A nanobody against an archaeal CBS domain-containing protein

One aspartate stands out on this archaeal CBS domain-containing protein: it sits in a short helix, with acidic loops on either side, and five side chains of our starting nanobody gather around it. Every statement about binding here is inferred from predicted structures, and nothing has been measured.

The target: MSGMTLAREMMTAPVVTLEEDMTLREATVTMARRKVSGAPVMDREGRLVGVLSESDILEEAMRKVGHEVGCRSLSFLALPYERIVRNEEVCRRFSEVGDVKVGDIMNDEVIAINGDDEAEKALETMVRFEVNRLPVIDDDGRLIGIISRQDIMWSLCRTLQAGCEKPSVMWR

The starting nanobody: QVQLVESGGGLVRTGGSLRLSCAASGSVRGMGRVKWYRQAPGLQREWIATIRRDGGVSYASSVEGRFTGSRENEETVYLYLNNLEPEDTAVYYCEVRRSRTKESYWGQGTQVTVSS

Predicted complex (target, then binder):
Amino acid sequence: MSGMTLAREMMTAPVVTLEEDMTLREATVTMARRKVSGAPVMDREGRLVGVLSESDILEEAMRKVGHEVGCRSLSFLALPYERIVRNEEVCRRFSEVGDVKVGDIMNDEVIAINGDDEAEKALETMVRFEVNRLPVIDDDGRLIGIISRQDIMWSLCRTLQAGCEKPSVMWR
Amino acid sequence: QVQLVESGGGLVRTGGSLRLSCAASGSVRGMGRVKWYRQAPGLQREWIATIRRDGGVSYASSVEGRFTGSRENEETVYLYLNNLEPEDTAVYYCEVRRSRTKESYWGQGTQVTVSS
């Protein structure tokens, strides 16, 4: 069983990336439109400097001084961009954190995996380092994709049972 | 245990300058992103600057242009306070937040007092 599935075979590519000087407003729009719940973050030189997730954004909004949780849960990230901007309560919260930079809240302890590593190593790495997403790099250190926990679960499903079918929509 | 120590506070006149430092020891070796906050008596804590692992700095609008952050190394960062005004009087804190565990480590704070 080991050696059957490589990280490059399960990863999402091409990868949606963010820039560390993007505002959270810009990052949220990008993630919502591109339907990703986490993305690698690049500096101006194109180097991988971190990973940003929906959880990081929600946590920052919850940490703001005197914040109220008017658009609680994952629902504000699932709202269409127009509804996020047009909802008065959501707009108020977004104005308070929307100008925060991605680089100021991202996970800057980068843990990545090589595209030639096996799926089991990706799972082990996620568990060991308690990360939900793994950027995938090639031998030159270039970013080539990203693996989510879902990608791993799908790969394990296929290994354990024939006929596992990847869902057409994200479960959340 | 993680230890963060702020220093460099003191009493200065309006228009004066101070250099604050935040130094990490113990298990915070190789500290990443450091955030600076301040808190005046009776007010909520206010974020004022973030010094990133790569040395980039973000500022709150209330201090941009007057305060400058820099990273000396993985264990020490500075915050230069220039053109100080009485409204800058506060206890200044640094925070290191572990990205993976989400644990926050705070220093004891350093008092800055700006007199007329």

Both chains are numbered sequentially, without an antibody numbering scheme. That aspartate is the target's Asp104, and the neighbouring loops carry Glu20, Asp21 and Asp108. Another target helix presents Asp56, Glu59 and Arg63. All substitutions are in the nanobody, and each mutant is compared with the parent sequence, the best design so far.

1. We begin with p.Gly32Leu, p.Ser58Ile and p.Arg98Asn, and predicted binding is greatly reduced. In the parent sequence, Ser58 in CDR2 hydrogen-bonds to the target's Asp104, which isoleucine's side chain cannot do. Gly32 in CDR1 and Arg98 in CDR3 only graze the target. The lost hydroxyl is a plausible cause, but the mutant has no reliable pose to inspect.

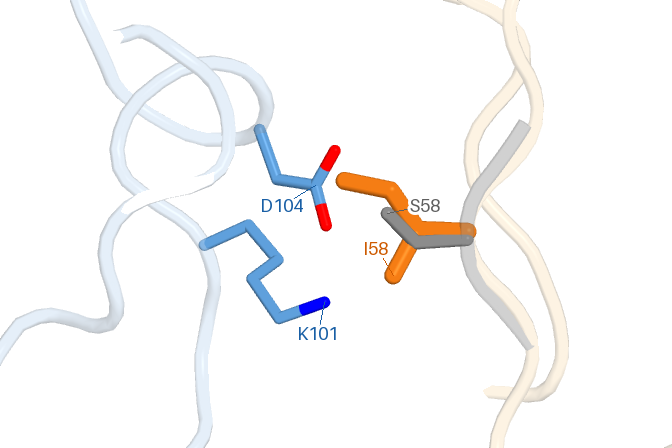
Here p.Ser58Ile is laid onto the parent pose near target Lys101 and Asp104, with the old side chain gray, the new one orange and target residues blue. Here and below, any dashes link polar atoms that lie close in one sampled model; a bond that most other predictions lack is treated as absent in the text.

2. With p.Thr50Asp and p.Arg53Lys, computed binding goes down sharply. Thr50 in CDR2 rests against the target's Asp104, so an aspartate would bring two negative charges together. Arg53 holds the target's Asp108 through a salt bridge, packing and a hydrogen bond to its backbone. Lysine keeps the charge but offers fewer donors, so either substitution could be responsible.

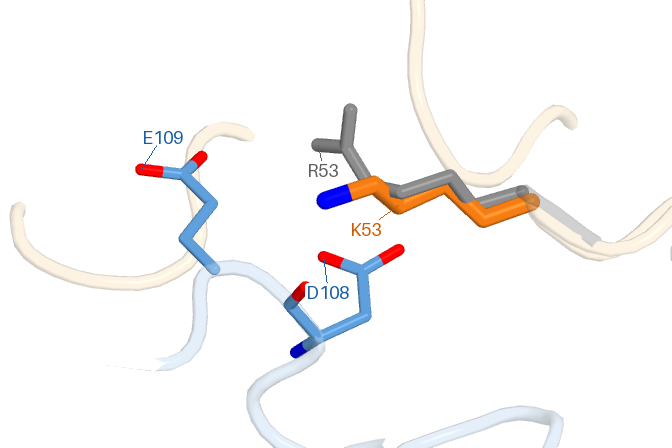
The p.Arg53Lys substitution is overlaid on the parent pose beside target Asp108 and Glu109.

3. The mutant carrying p.Arg33Gln, p.Arg52Leu and p.Ser99Ala underperforms badly in silico. Arg33 in CDR1 normally hydrogen-bonds to the target backbone at Asp104 and Met106 and pairs with Asp108. Arg52 in CDR2 forms salt bridges with target Glu20, Asp21 and Asp104, while Ser99 in CDR3 hydrogen-bonds to Asp108. Removing two positive charges and a hydroxyl probably leaves this acidic surface short of partners.

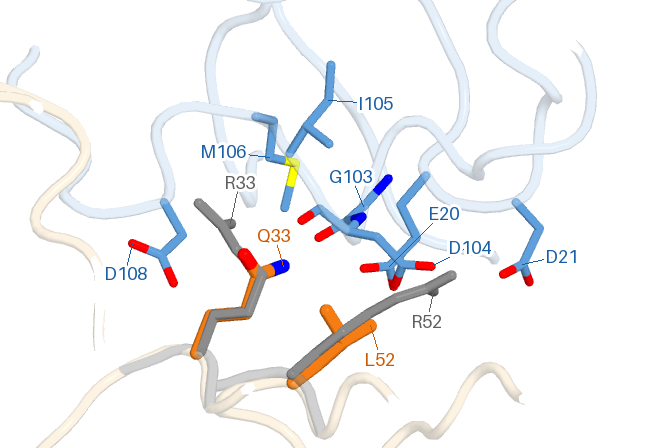
Overlaid on the parent pose, p.Arg33Gln and p.Arg52Leu appear with target Glu20, Asp21, Asp104, Met106 and Asp108.

4. Next come p.Thr50Pro, p.Arg98Lys and p.Ser99Asn, and predicted affinity falls steeply. Proline removes a backbone donor and may distort the chain where Thr50 meets the target's Asp104. Ser99 fits against target Asn107 and Glu109 as it bonds to Asp108, and asparagine may be too large there. With no trustworthy pose, these remain guesses.

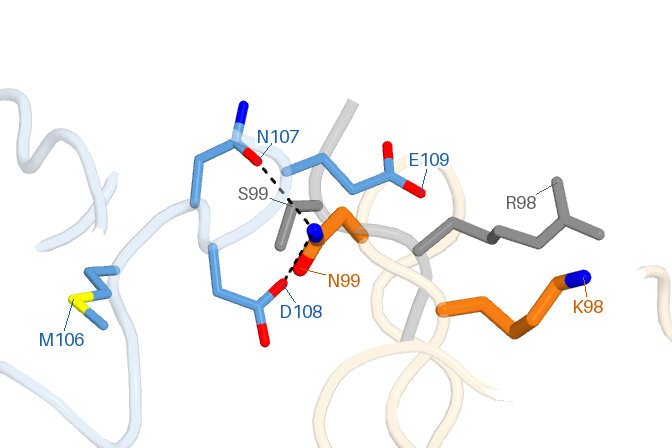
This view shows p.Ser99Asn and p.Arg98Lys beside target residues Met106 to Glu109.

5. Combining p.Arg53Lys, p.Arg98Asn and p.Lys102His greatly decreases predicted affinity. Lys102 in CDR3 forms salt bridges with Asp56 and Glu59 on the target helix, and histidine is shorter and mostly neutral. Arg53's hold on the target's Asp108 is altered too, so two separate attachment points may suffer together.

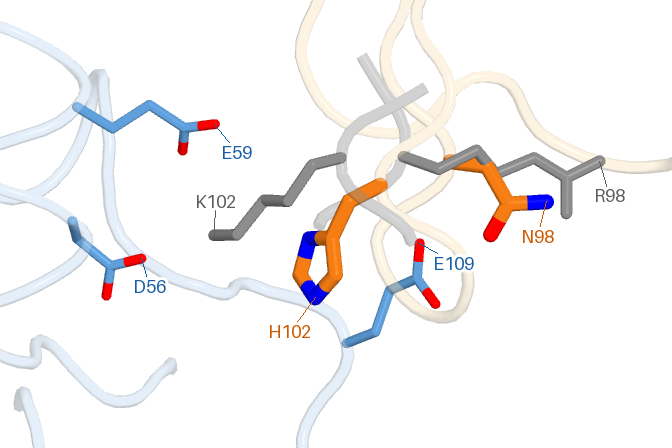
On the parent pose, p.Lys102His and p.Arg98Asn are drawn with target Asp56, Glu59 and Glu109.

6. For p.Gly32Arg with p.Arg52Lys, predicted binding is much reduced. Adding positive charge is evidently not enough. Lysine may be unable to span target Glu20, Asp21 and Asp104 as the broad guanidinium group of Arg52 does. Alternatively, CDR1 may need glycine's flexibility at position 32.

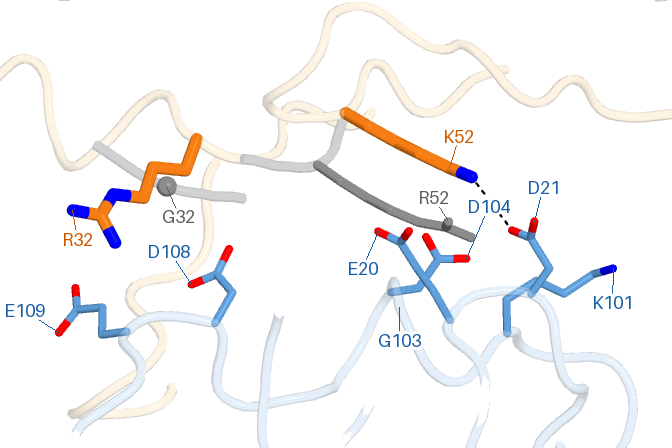
The p.Arg52Lys and p.Gly32Arg substitutions appear with target Glu20, Asp21, Asp104 and Asp108.

7. Two neighbours in CDR1 change, p.Gly32Asp and p.Arg33Ser, and computed binding goes far down. Serine is too short to reproduce Arg33's reach to the target backbone and its packing against Asp104 and Ile105. The pair also replaces a salt bridge to the target's Asp108 with a nearby negative charge, which is probably unwelcome.

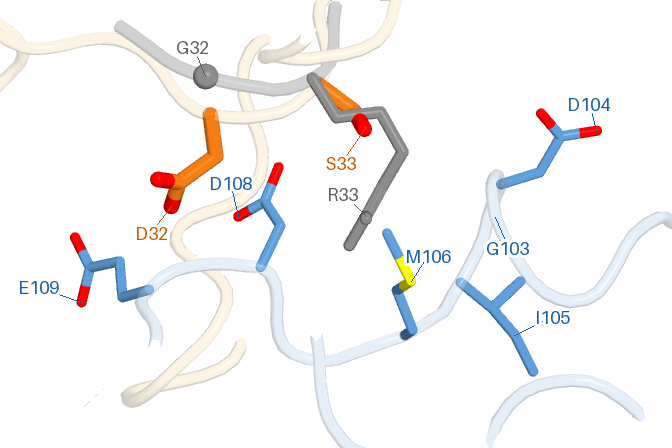
Here p.Arg33Ser and p.Gly32Asp are shown with target Asp104, Ile105, Met106 and Asp108.

8. Predicted affinity decreases sharply with p.Arg33His, p.Arg52Thr and p.Glu95Gln. Both arginines that engage the target's Asp104 give way to shorter, largely uncharged residues. In CDR3, glutamine also lacks the charge behind Glu95's salt bridge with the target's Arg63. No convincing complex emerges, and we cannot apportion the loss.

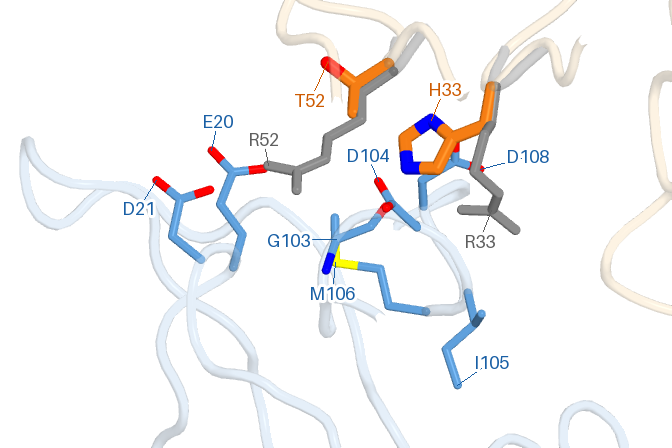
Placed on the parent pose, p.Arg33His and p.Arg52Thr face target Glu20, Asp21, Asp104 and Asp108.

9. The combination of p.Arg52Ser, p.Arg53Tyr and p.Arg100His heavily underperforms in silico. Arg100 in CDR3 only brushes target Glu109, Phe129 and Glu130. The two CDR2 arginines are likelier explanations, since between them they pair with target Glu20, Asp21, Asp104 and Asp108, and neither serine nor tyrosine supplies a positive charge.

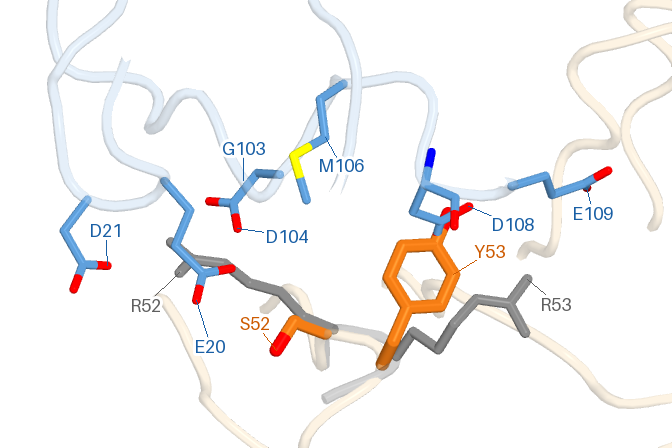
The p.Arg53Tyr and p.Arg52Ser substitutions are superimposed on the parent pose with target Glu20, Asp21, Asp104 and Asp108.

10. With p.Arg53Thr, p.Ser58Gly and p.Glu95Lys, predicted affinity falls a long way. Threonine cannot form Arg53's salt bridge to the target's Asp108, and glycine has no hydroxyl for Asp104. Lysine at 95 would repel the target's Arg63, which glutamate attracts. Any of the three could contribute.

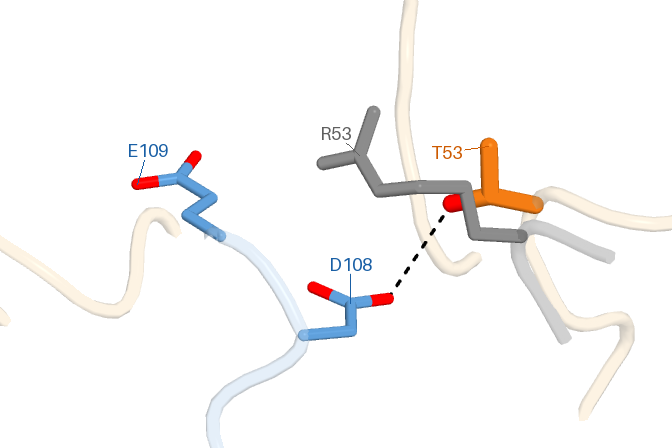
This close-up shows p.Arg53Thr with target Asp108 and Glu109.

11. Now a single substitution, p.Ser58Tyr, and predicted binding is greatly reduced. This time we can assign the effect to one position. Tyrosine still has a hydroxyl, but carries it beyond a bulky ring, probably too far out to replace serine's hydrogen bond to the target's Asp104. Together with the isoleucine and glycine mutants, this suggests a need for a small donor.

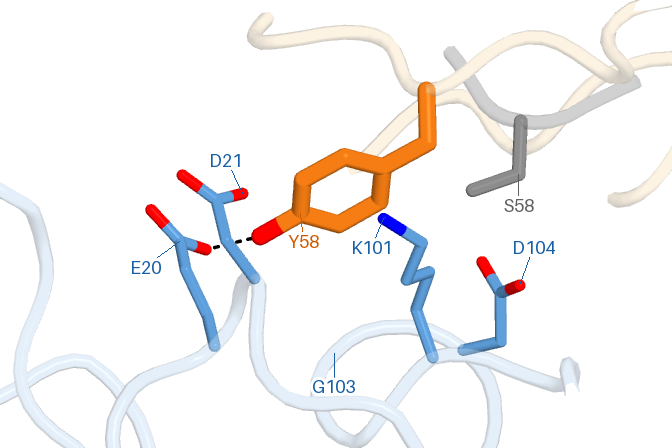
The p.Ser58Tyr substitution is drawn among target Glu20, Asp21, Lys101, Gly103 and Asp104.

12. On its own, p.Arg98Lys leaves predicted binding essentially unchanged. Both side chains make only glancing contact with the target's Glu109, and the charge is preserved. The loss in mutant 4 therefore probably comes from position 50, position 99 or both. The starting nanobody remains the parent sequence.

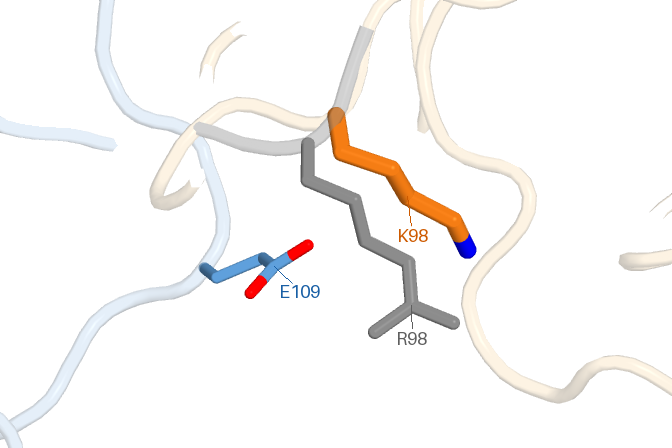
Here p.Arg98Lys is shown next to target Glu109.

13. With p.Arg97Tyr in CDR3, predicted affinity rises. Arg97 packs against the target's Arg63, placing like charges close together, whereas Tyr97 is neutral and only skims Glu59 on that helix. Relief of repulsion may explain the gain in this background, even though the nanobody's Lys102 loses its salt bridge to the target's Asp56. This mutant becomes the parent sequence.

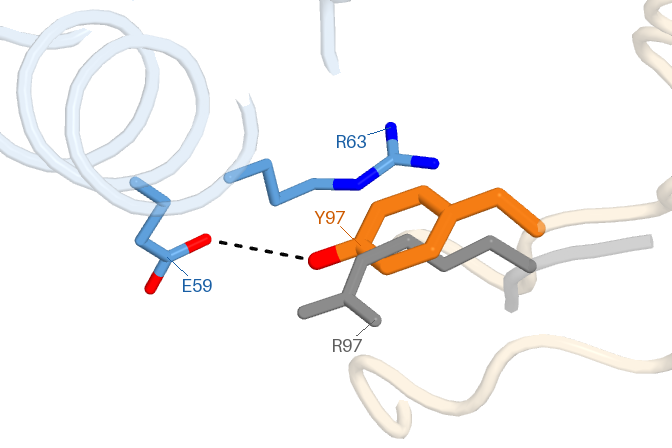
The p.Arg97Tyr substitution appears with target Glu59 and Arg63.

14. Adding p.Arg29Asp and p.Gly56Ser gives a mutant that outperforms the parent sequence in silico. Position 29 in CDR1 has no persistent contact with the target before or after. In CDR2, the new Ser56 just reaches the target's Glu20, where glycine makes no lasting contact. So little contact does not explain the gain. Both substitutions are carried forward.

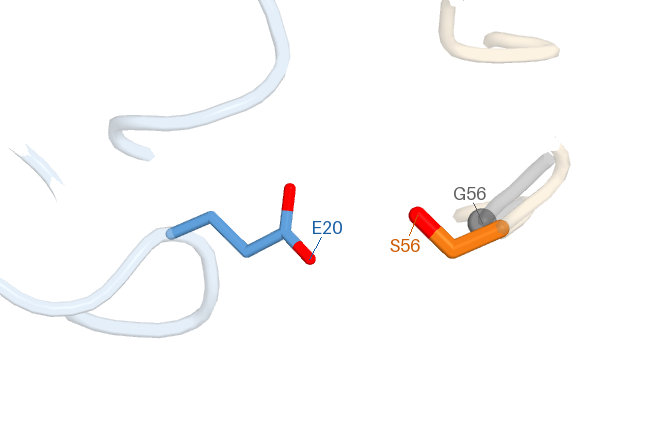
This view shows p.Gly56Ser near target Glu20.

15. When p.Arg53Ser and p.Val57Thr are introduced, computed binding goes down drastically and the pose becomes uncertain. Val57 in CDR2 has no lasting contact with the target, so suspicion falls on the loss of Arg53's salt bridge and hydrogen bond to the target's Asp108. An effect of threonine on the loop remains possible, and the parent sequence is kept.

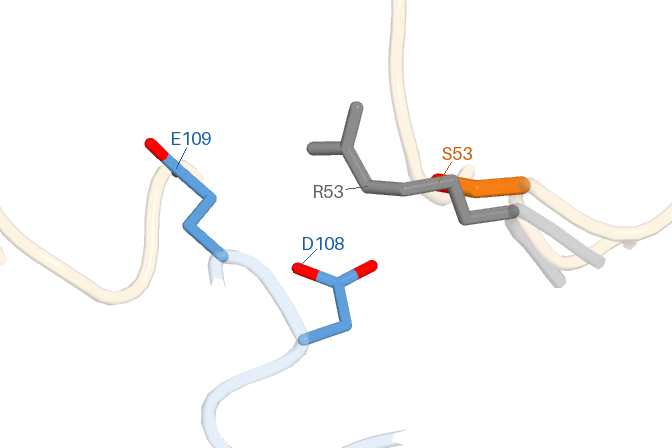
Laid onto the parent pose, p.Arg53Ser is shown with target Asp108 and Glu109.

16. With p.Val28Ile, p.Asp54Arg and p.Tyr97Arg, predicted affinity increases. Position 28 in CDR1 stays out of steady contact. In CDR2, Asp54 lies near the target's Glu20 and Asp43, and arginine removes that repulsion, although it now approaches the target's Arg47. The restored Arg97 is still near the target's Arg63 but now forms a salt bridge with Glu59, so its value seems to depend on context. Elsewhere, the nanobody's Ser56 gains a hydrogen bond to target Glu20, and its Lys102 regains the bridge to target Asp56. Better charge matching may account for the gain, though no substitution can be credited alone. All three are kept.

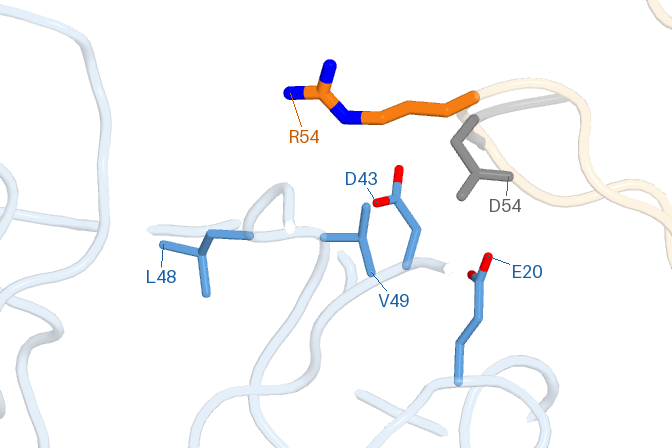
The p.Asp54Arg substitution is drawn with target Glu20, Asp43, Leu48 and Val49.

Mutant 16 is the best design overall, with a confidently modelled interface and predicted binding far above the start. Its net substitutions are p.Val28Ile, p.Arg29Asp, p.Asp54Arg and p.Gly56Ser.

Its sequence: QVQLVESGGGLVRTGGSLRLSCAASGSIDGMGRVKWYRQAPGLQREWIATIRRRGSVSYASSVEGRFTGSRENEETVYLYLNNLEPEDTAVYYCEVRRSRTKESYWGQGTQVTVSS

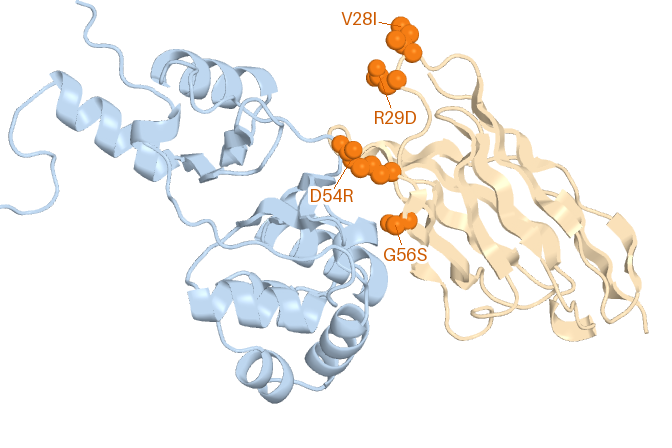
The final complex shows the target in pale blue, the nanobody in pale orange and side chains differing from the start as orange spheres.

So what does this target want? The predictions favor arginines at nanobody positions 33, 52 and 53, engaging the target's Glu20, Asp21, Asp104 and Asp108 and the nearby backbone. They favor small hydroxyl-bearing residues beside them: Thr50 and Ser58 at target Asp104, and Ser99 at Asp108. The nanobody's Lys102 supplies a further attachment to target Asp56 and Glu59. Of these, only position 58 is tested alone, so the rest of the case rests on contacts and combined substitutions.

The room for change lies at the margins, where the best model has nanobody Ser56 bonding to target Glu20 and no longer has an acid at position 54. Position 97 accepts tyrosine or arginine depending on its surroundings, and position 98 accepts lysine. The predictions argue against bulk at position 58, against new negative charge beside the target's Asp104 or Asp108, and against replacing the three central arginines, even with lysine at 52 or 53.